Mutating a nanobody against SarZ

The target is the HTH-type transcriptional regulator SarZ from Gammaproteobacteria.

Target sequence: MELPASLSLLTELASLSSAFIKQADRKLSVHGISFAEFMVMHHLSKAADLTMSRTELADAVSLSPSGITKKLNPMQKLHLVEKEVNQRDARFSLVKLTTTGVEIYNDALVSCIHCANDLTENVTGKQLNTLLEIFAKLK

Starting nanobody, numbered sequentially rather than by an antibody scheme: EVQLVESGGGLVQAGGSLRLSCAASGSIRSYRVLGWYRQAPGKQRVVVASIISRRRILYSNSVKGRFTISRDNAKNTVYLQMNSLKPEDTAVYYCWLLSRGRDEYWGQGTQVTVSS

Backbone model:
Amino acid sequence: MELPASLSLLTELASLSSAFIKQADRKLSVHGISFAEFMVMHHLSKAADLTMSRTELADAVSLSPSGITKKLNPMQKLHLVEKEVNQRDARFSLVKLTTTGVEIYNDALVSCIHCANDLTENVTGKQLNTLLEIFAKLK
Amino acid sequence: EVQLVESGGGLVQAGGSLRLSCAASGSIRSYRVLGWYRQAPGKQRVVVASIISRRRILYSNSVKGRFTISRDNAKNTVYLQMNSLKPEDTAVYYCWLLSRGRDEYWGQGTQVTVSS
């Protein structure tokens, strides 16, 4: 049975994503962070004053409230982020990238840029742009 | 605010060598990342080589073993030694610095052309 292209897209995208994350994790290990932690820092780096609410951050990285807490706790112990607890309502607790976090993120970003460059070395810029346009339609 | 001026580009035969220099108008010691990017005709600007603050050096797969990035803090200069050049190395090469405060600085670029 020949599978429909739409199903092949779903299965191939899942496999490709897993492979890319594995390679990014390997590249990031020298910085002491995972790609998942890098993505948290990436969103914070783009935010005003390097600060996001915990709820906004969870949404940005597609994690549940408990999931984002589990990710942030070790990052705080490593001094990559700070939390400002809202004692009245935890949903408004803020997460900020620290000075150390910015330095580690900048180093890791360069590693991710090299990783992405190597992963896409056989793909033209036109093909990359077309692919990104297709991804936008699928969101 | 730093200004960057690249030099050392030119025309070279395949297999040849060139050394690019990036002279900064101020101290480069405080920058977190020093790097080189290139942009071939009709292609996106892509990273070639980087020095990350703790002396970690990264190269794209396409240039590993052929290119060497270095710095001279006393001269406020970043270098890219390019050996065993190939026609696919033809591009405009840009110097790039990233401050600790996340400011980026780019040079205007220098053309490298590798003939077969």

All structures and effects on binding described here are computed predictions, not measurements.

Trial 1. Ile52Thr and Ser53Asp, both in the binder's CDR2, leave predicted affinity about the same. The starting design has no reliably modelled position on the target, so there are no old contacts to compare. In the variant, Thr52 rests against target Val110, while the new carboxylate of Asp53 finds no lasting partner. The starting design remains the best design so far.

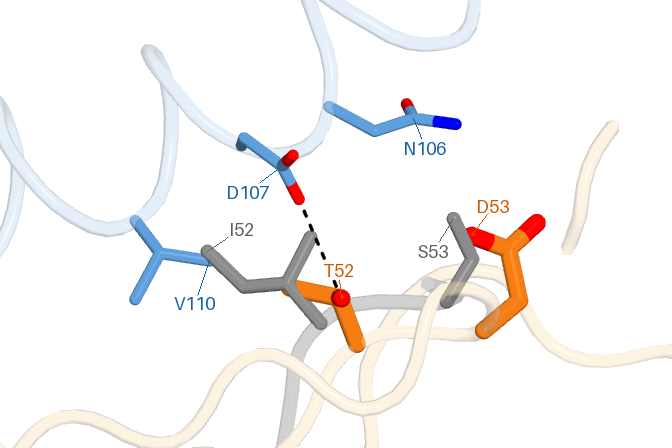
Ile52Thr and Ser53Asp, with the old binder laid onto the new pose, old side chains in gray, new ones in orange, and target Asn106, Asp107 and Val110 in blue. In every panel, a dashed line is a polar contact in that particular model; the text follows the consensus of the predictions, so the two can differ.

Trial 2. Arg32Leu in CDR1 and Arg100His in CDR3 are disfavored by the calculation. Two long, positively charged side chains give way to a hydrophobic one and a mostly neutral ring. Neither this variant nor the starting design docks convincingly, so contacts cannot explain the loss.

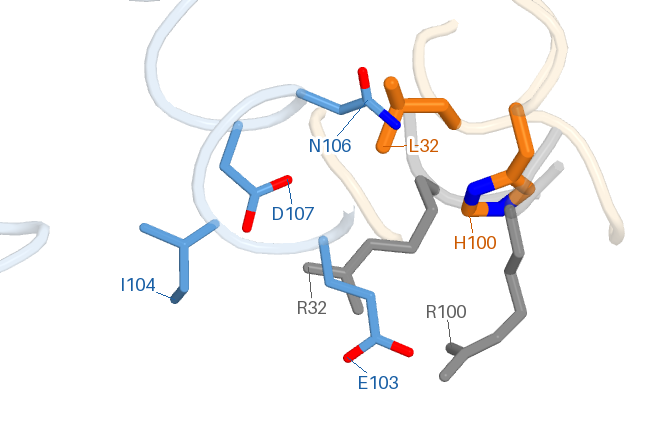
Arg32Leu and Arg100His with target Glu103, Ile104, Asn106 and Asp107.

Trial 3. With Arg32Phe in CDR1 and Leu58Gly in CDR2, predicted affinity falls. An aromatic ring replaces a charge, and position 58 loses its side chain while gaining backbone freedom. The binder's placement stays uncertain.

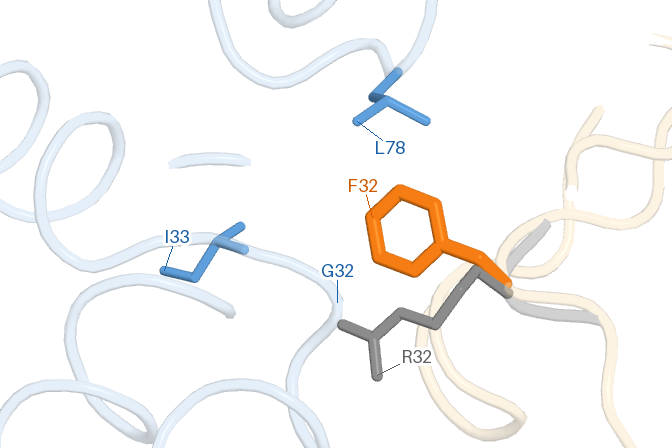
Arg32Phe with target Gly32, Ile33 and Leu78, the old binder laid onto the new pose.

Trial 4. Ser50Asn in CDR2 and Arg102Leu in CDR3 are predicted to destabilize the complex. A small hydroxyl group becomes a larger amide, and a charged hydrogen-bond donor becomes a hydrocarbon. No dependable interface emerges to show which matters.

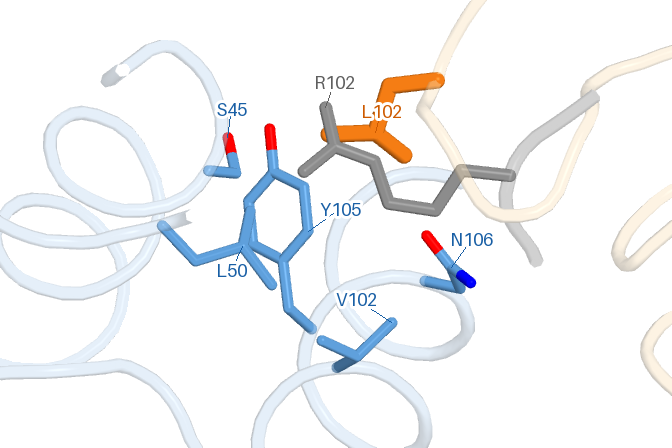
Arg102Leu with target Ser45, Tyr105 and Asn106.

Trial 5. The binder carrying Arg32Val and Leu58Ser is predicted to bind more weakly. CDR1 trades a charge for a short, branched side chain, and CDR2 trades a hydrophobic side chain for a small polar one. Where the binder sits is still unresolved.

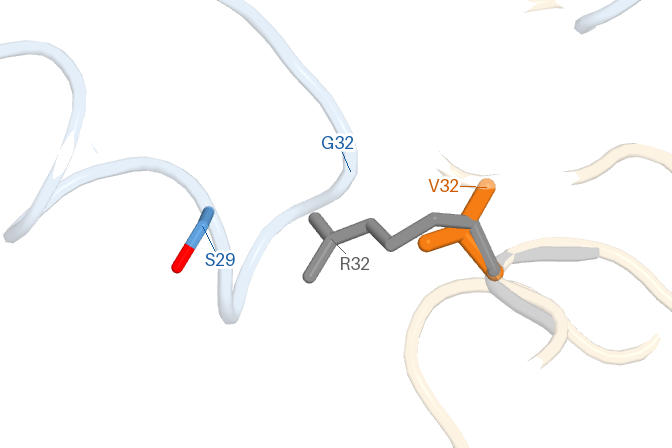
Arg32Val with target Ser29 and Gly32, the old binder laid onto the new pose.

Trial 6. Arg32Asn with Leu58Asp is inferior by the score. Aromatic, aliphatic and polar replacements of binder Arg32 have now all appeared in losing pairs. Each comes with a second mutation and without a trustworthy structure, so the blame cannot be assigned to position 32.

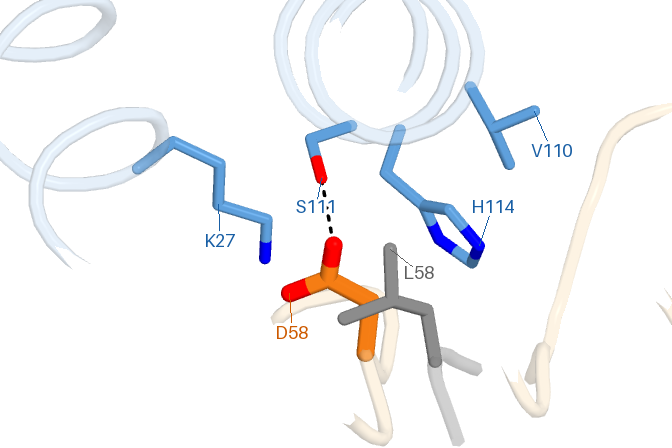
Leu58Asp with target Lys27, Val110, Ser111 and His114.

Trial 7. Leu58Ile and Tyr59Arg, neighbors in CDR2, lower predicted affinity. The first only moves a branch point, whereas the second exchanges an aromatic ring for a flexible cation. There are no reliable contacts to interpret.

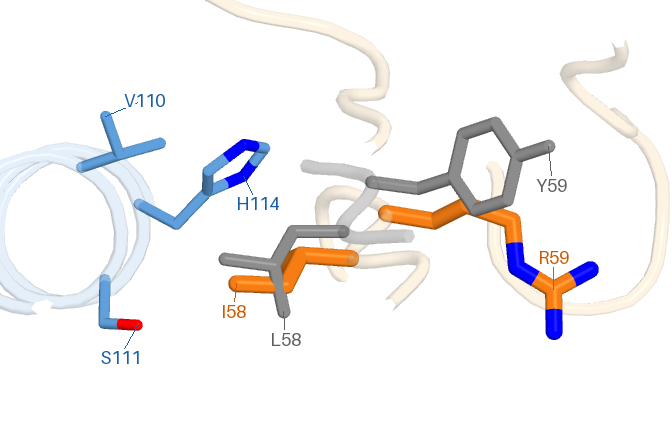
Leu58Ile and Tyr59Arg with target Val110, Ser111 and His114.

Trial 8. Ile52Val and Arg56Lys in CDR2 are disfavored by the calculation. Both shorten a side chain while keeping its character, and the binding mode remains undefined. The starting design is still the best design so far.

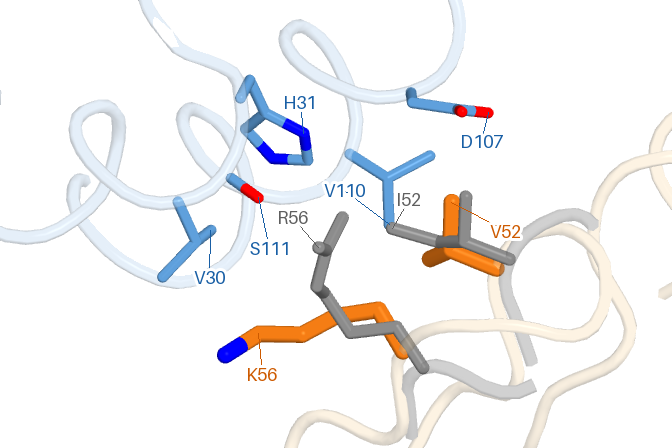
Ile52Val and Arg56Lys with target Val30, His31, Asp107 and Val110.

Trial 9. With Arg56His in CDR2 and Gly101Arg in CDR3, predicted affinity rises sharply. The binder now takes a defined position, mainly along the target helix that runs through Glu103 to Asp118. Binder His56 packs against target Val30, a hydrophobic side chain that may suit a compact ring better than a charged arginine. Binder Arg101 makes no persistent contact, though replacing glycine could restrict the shape of CDR3. Either mutation may be responsible, and both are carried forward in the new best design so far.

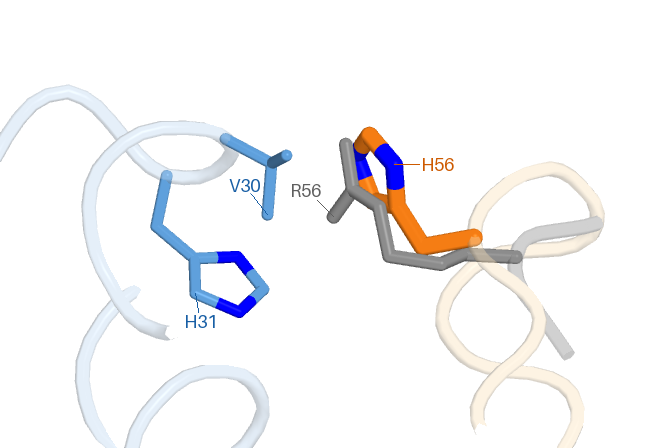
Arg56His with target Val30 and His31.

Trial 10. Arg32His and Arg102Leu are predicted to destabilize the complex. Binder Arg32 forms a salt bridge with target Asp107, which His32 replaces with a hydrogen bond while also touching target Asn106. Binder Leu102 packs against Asn106, as the arginine does. Elsewhere, the salt bridge from binder Arg100 to target Glu103 disappears. Losing two charge pairs on this acidic patch is a plausible cause, and the mutations are dropped.

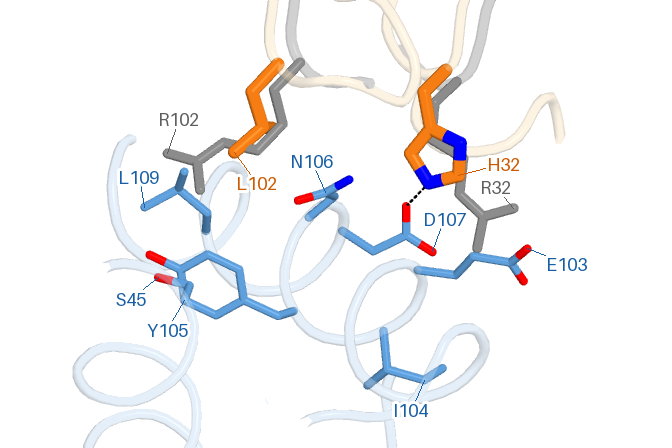
Arg32His and Arg102Leu with target Ser45, Glu103, Asn106 and Asp107.

Trial 11. Ser50Gly with Arg102Leu is far inferior by the score. In the best design so far, binder Ser50 both hydrogen-bonds to and packs against target His114, and binder Arg102 lies against target Asn106. The variant has no settled placement. Since the binder stays docked with Leu102 in trial 10, suspicion falls on the missing serine side chain, although that mutation is not tested alone.

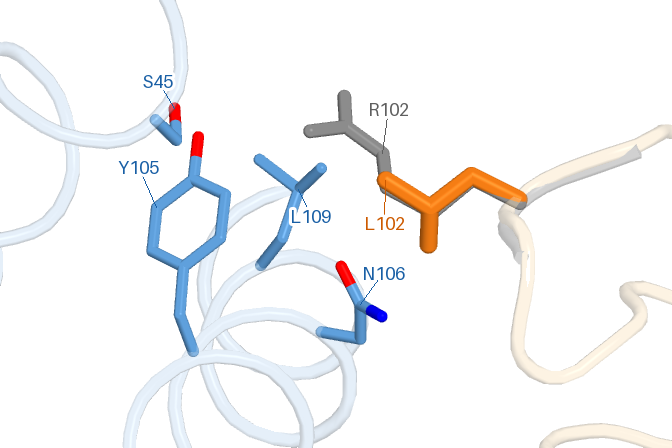
Arg102Leu, laid onto the earlier design's pose, with target Ser45, Tyr105, Asn106 and Leu109.

Trial 12. Arg32His and His56Tyr leave predicted affinity essentially unchanged. Binder His32 again touches target Asn106 and trades the salt bridge with target Asp107 for a hydrogen bond, and binder Arg100 again loses its bridge to target Glu103. The larger Tyr56 keeps the contact with target Val30 and reaches His31 and Asp107 too, while binder Val46 meets target Asn117. Added packing may offset the lost charge pairs. The design from trial 9 stays in place.

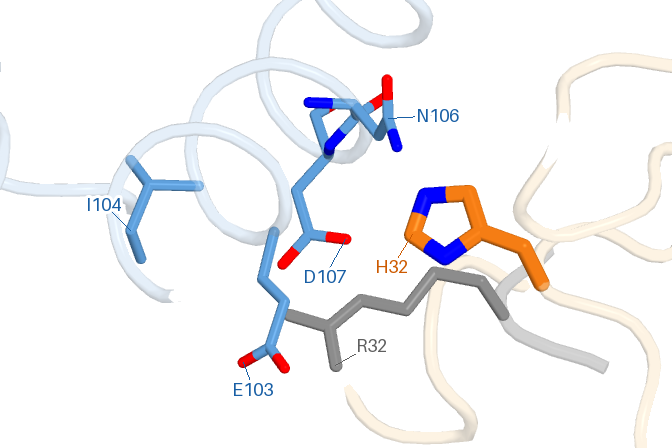
Arg32His with target Glu103, Ile104, Asn106 and Asp107.

Trial 13. With Ser50Leu and His56Tyr, the binder is predicted to bind much more weakly. The contacts of Ser50 with target His114 and of His56 with target Val30 give way to an uncertain placement. Tyr56 is accommodated in trial 12, so Leu50 is the likelier cause: it is bulky and its side chain cannot hydrogen-bond. Together with the glycine and asparagine variants, this suggests that position 50 needs to be both small and polar.

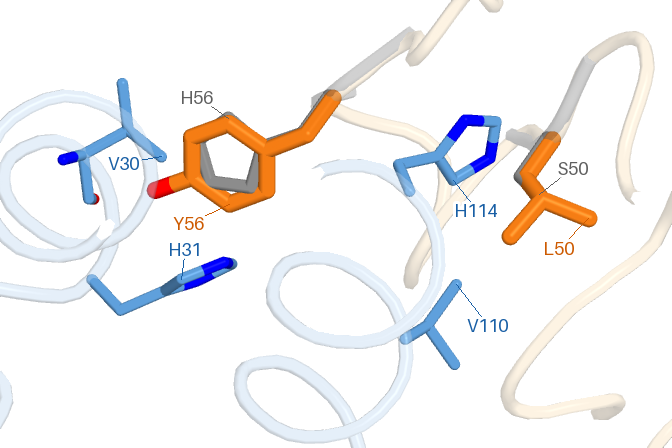
His56Tyr and Ser50Leu, laid onto the earlier design's pose, with target Val30, His31, Val110 and His114.

Trial 14. Ile52Tyr and Leu58Gln are strongly disfavored by the calculation. Before the change, binder Ile52 fits against target His31, Asp107 and Val110, and binder Leu58 against target Ser111 and His114. Afterward the complex is no longer well defined. Tyrosine may be too large for the first site, and glutamine too polar to replace leucine's packing at the second.

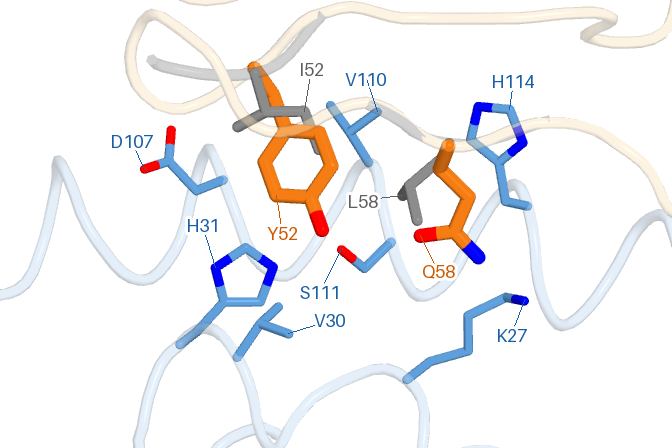
Ile52Tyr and Leu58Gln, laid onto the earlier design's pose, with target His31, Asp107, Val110, Ser111 and His114.

Trial 15. After Val33Ala in CDR1 and Leu58Pro in CDR2, predicted affinity falls steeply. Binder Val33 normally touches target Val110, and Leu58 covers target Ser111 and His114, but the variant cannot be placed with confidence. Alanine may be too short to fill valine's space, while proline removes a backbone NH and may distort the local strand.

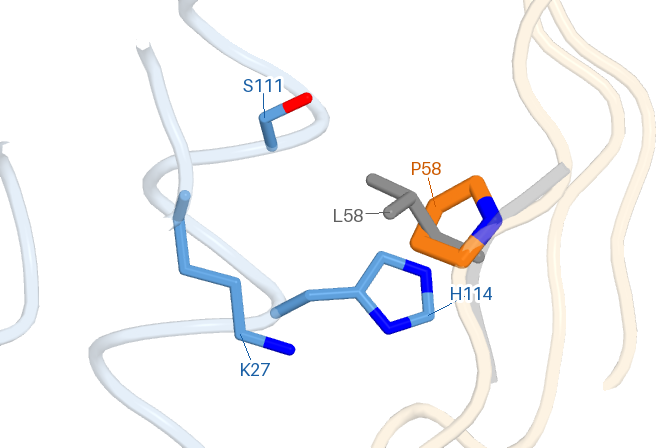
Leu58Pro with target Lys27, Ser111 and His114.

Trial 16. Arg100Phe and Arg102Ser in CDR3 are predicted to destabilize the complex severely. Binder Arg100 supplies a salt bridge to target Glu103 and a backbone hydrogen bond to target Asn106, against which Arg102 also packs. The variant loses its defined binding mode. Phenylalanine cannot pair with a carboxylate and serine has little reach, so charge and length probably both matter here.

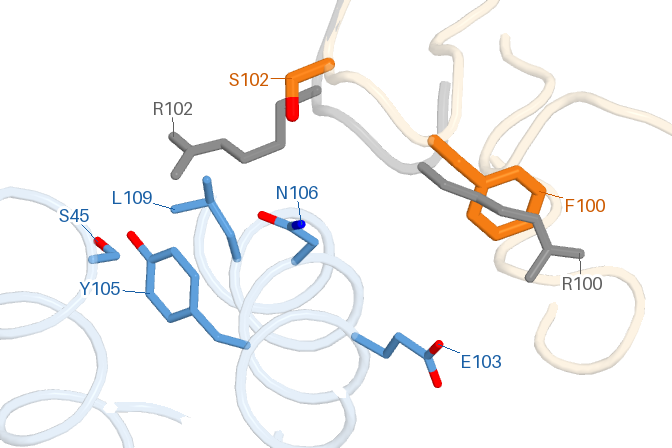
Arg102Ser and Arg100Phe with target Ser45, Glu103, Tyr105 and Asn106.

Trial 17. Arg54Asp and His56Tyr in CDR2 are predicted to stabilize the complex. Where His56 touches only target Val30, Tyr56 packs against Val30 and His31 and hydrogen-bonds to the Val30 backbone, using both the ring and the polarity that tyrosine offers. Binder position 54 has no stable contact before or after. Tyr56 is the visible explanation, but it brings no net gain with its partners in trials 12 and 13, and the charge reversal could contribute indirectly. Both mutations join the best design so far.

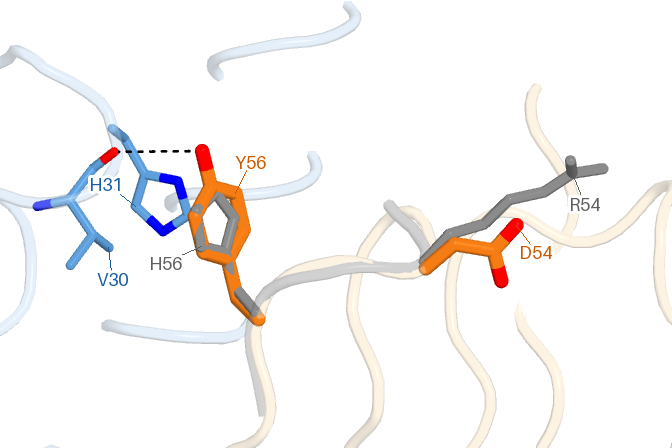
His56Tyr and Arg54Asp with target Val30 and His31.

Trial 18. With Arg32His in CDR1 and Ser53Arg in CDR2, the binder is predicted to bind more tightly. His32 gives up the salt bridge to target Asp107, but hydrogen-bonds to that residue's side chain and backbone and packs against target Glu103 and Asn106. Where Ser53 offers a hydrogen bond to Asp107, Arg53 lies along Glu103 and forms salt bridges with both acids. Binder Leu58 also gains contact with target Val110, and binder Arg102 reaches target Tyr105 and hydrogen-bonds to the backbone of target Ser45. Arg32His yields no net benefit in trials 10 and 12, so the likely difference is that Arg53 takes over the charge pairing from another loop. Both mutations are kept.

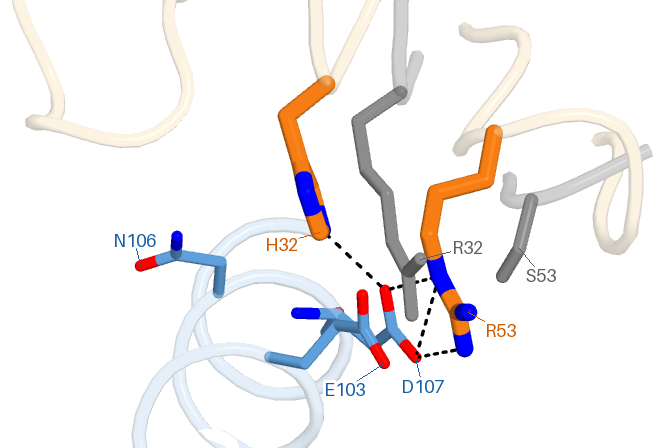
Arg32His and Ser53Arg with target Glu103, Asn106 and Asp107.

The design from trial 18 is the best overall, with a confidently modelled interface and a predicted affinity far above that of the start. It carries Arg32His, Ser53Arg, Arg54Asp, Arg56Tyr and Gly101Arg.

Final sequence: EVQLVESGGGLVQAGGSLRLSCAASGSIRSYHVLGWYRQAPGKQRVVVASIIRDRYILYSNSVKGRFTISRDNAKNTVYLQMNSLKPEDTAVYYCWLLSRRRDEYWGQGTQVTVSS

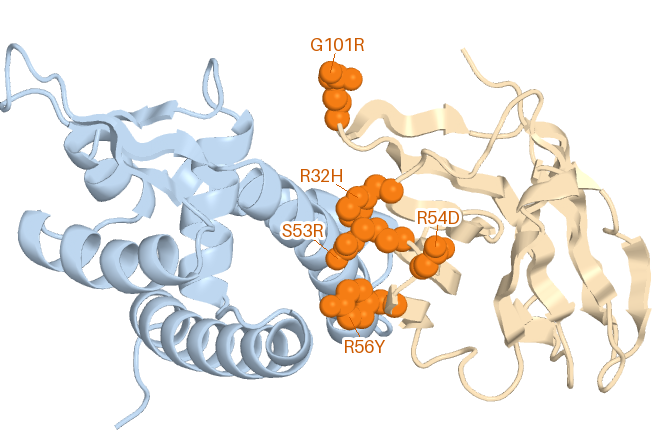
The whole final complex, with the target in pale blue, the binder in pale orange and side chains that differ from the start as orange spheres.

The predictions favor a binder that matches the changing chemistry along one target helix. At the acidic patch of target Glu103 and Asp107, they favor a long positive side chain, here binder Arg53, beside a hydrogen-bonding ring, His32. Nearby, target Asn106 takes hydrogen bonds from the backbone of binder Arg100 and from Arg102, which also extends to target Tyr105 and Ser45.

Around target Val110, Ser111 and His114, the favored binder residues are medium-sized and aliphatic, namely Val33, Ile52 and Leu58, with a small polar Ser50 to hydrogen-bond to His114. Beside the helix, a ring at binder position 56, tyrosine in the best design, covers target Val30 and His31. The framework completes the modelled interface, though no trial varies it: binder Val47 meets target Ile113, His114 and Asn117, binder Asn61 meets target Asp118, and binder Gln44 meets target Gly125.

The predictions argue against removing positive charge near the acidic patch without replacing it, removing or enlarging the side chain of binder Ser50, and exchanging binder Arg100 and Arg102 for uncharged residues. They also disfavor disturbing the aliphatic core of the docked binder with smaller, bulkier or polar residues, or with proline. Because every trial changes two residues, each preference at a single position remains an inference.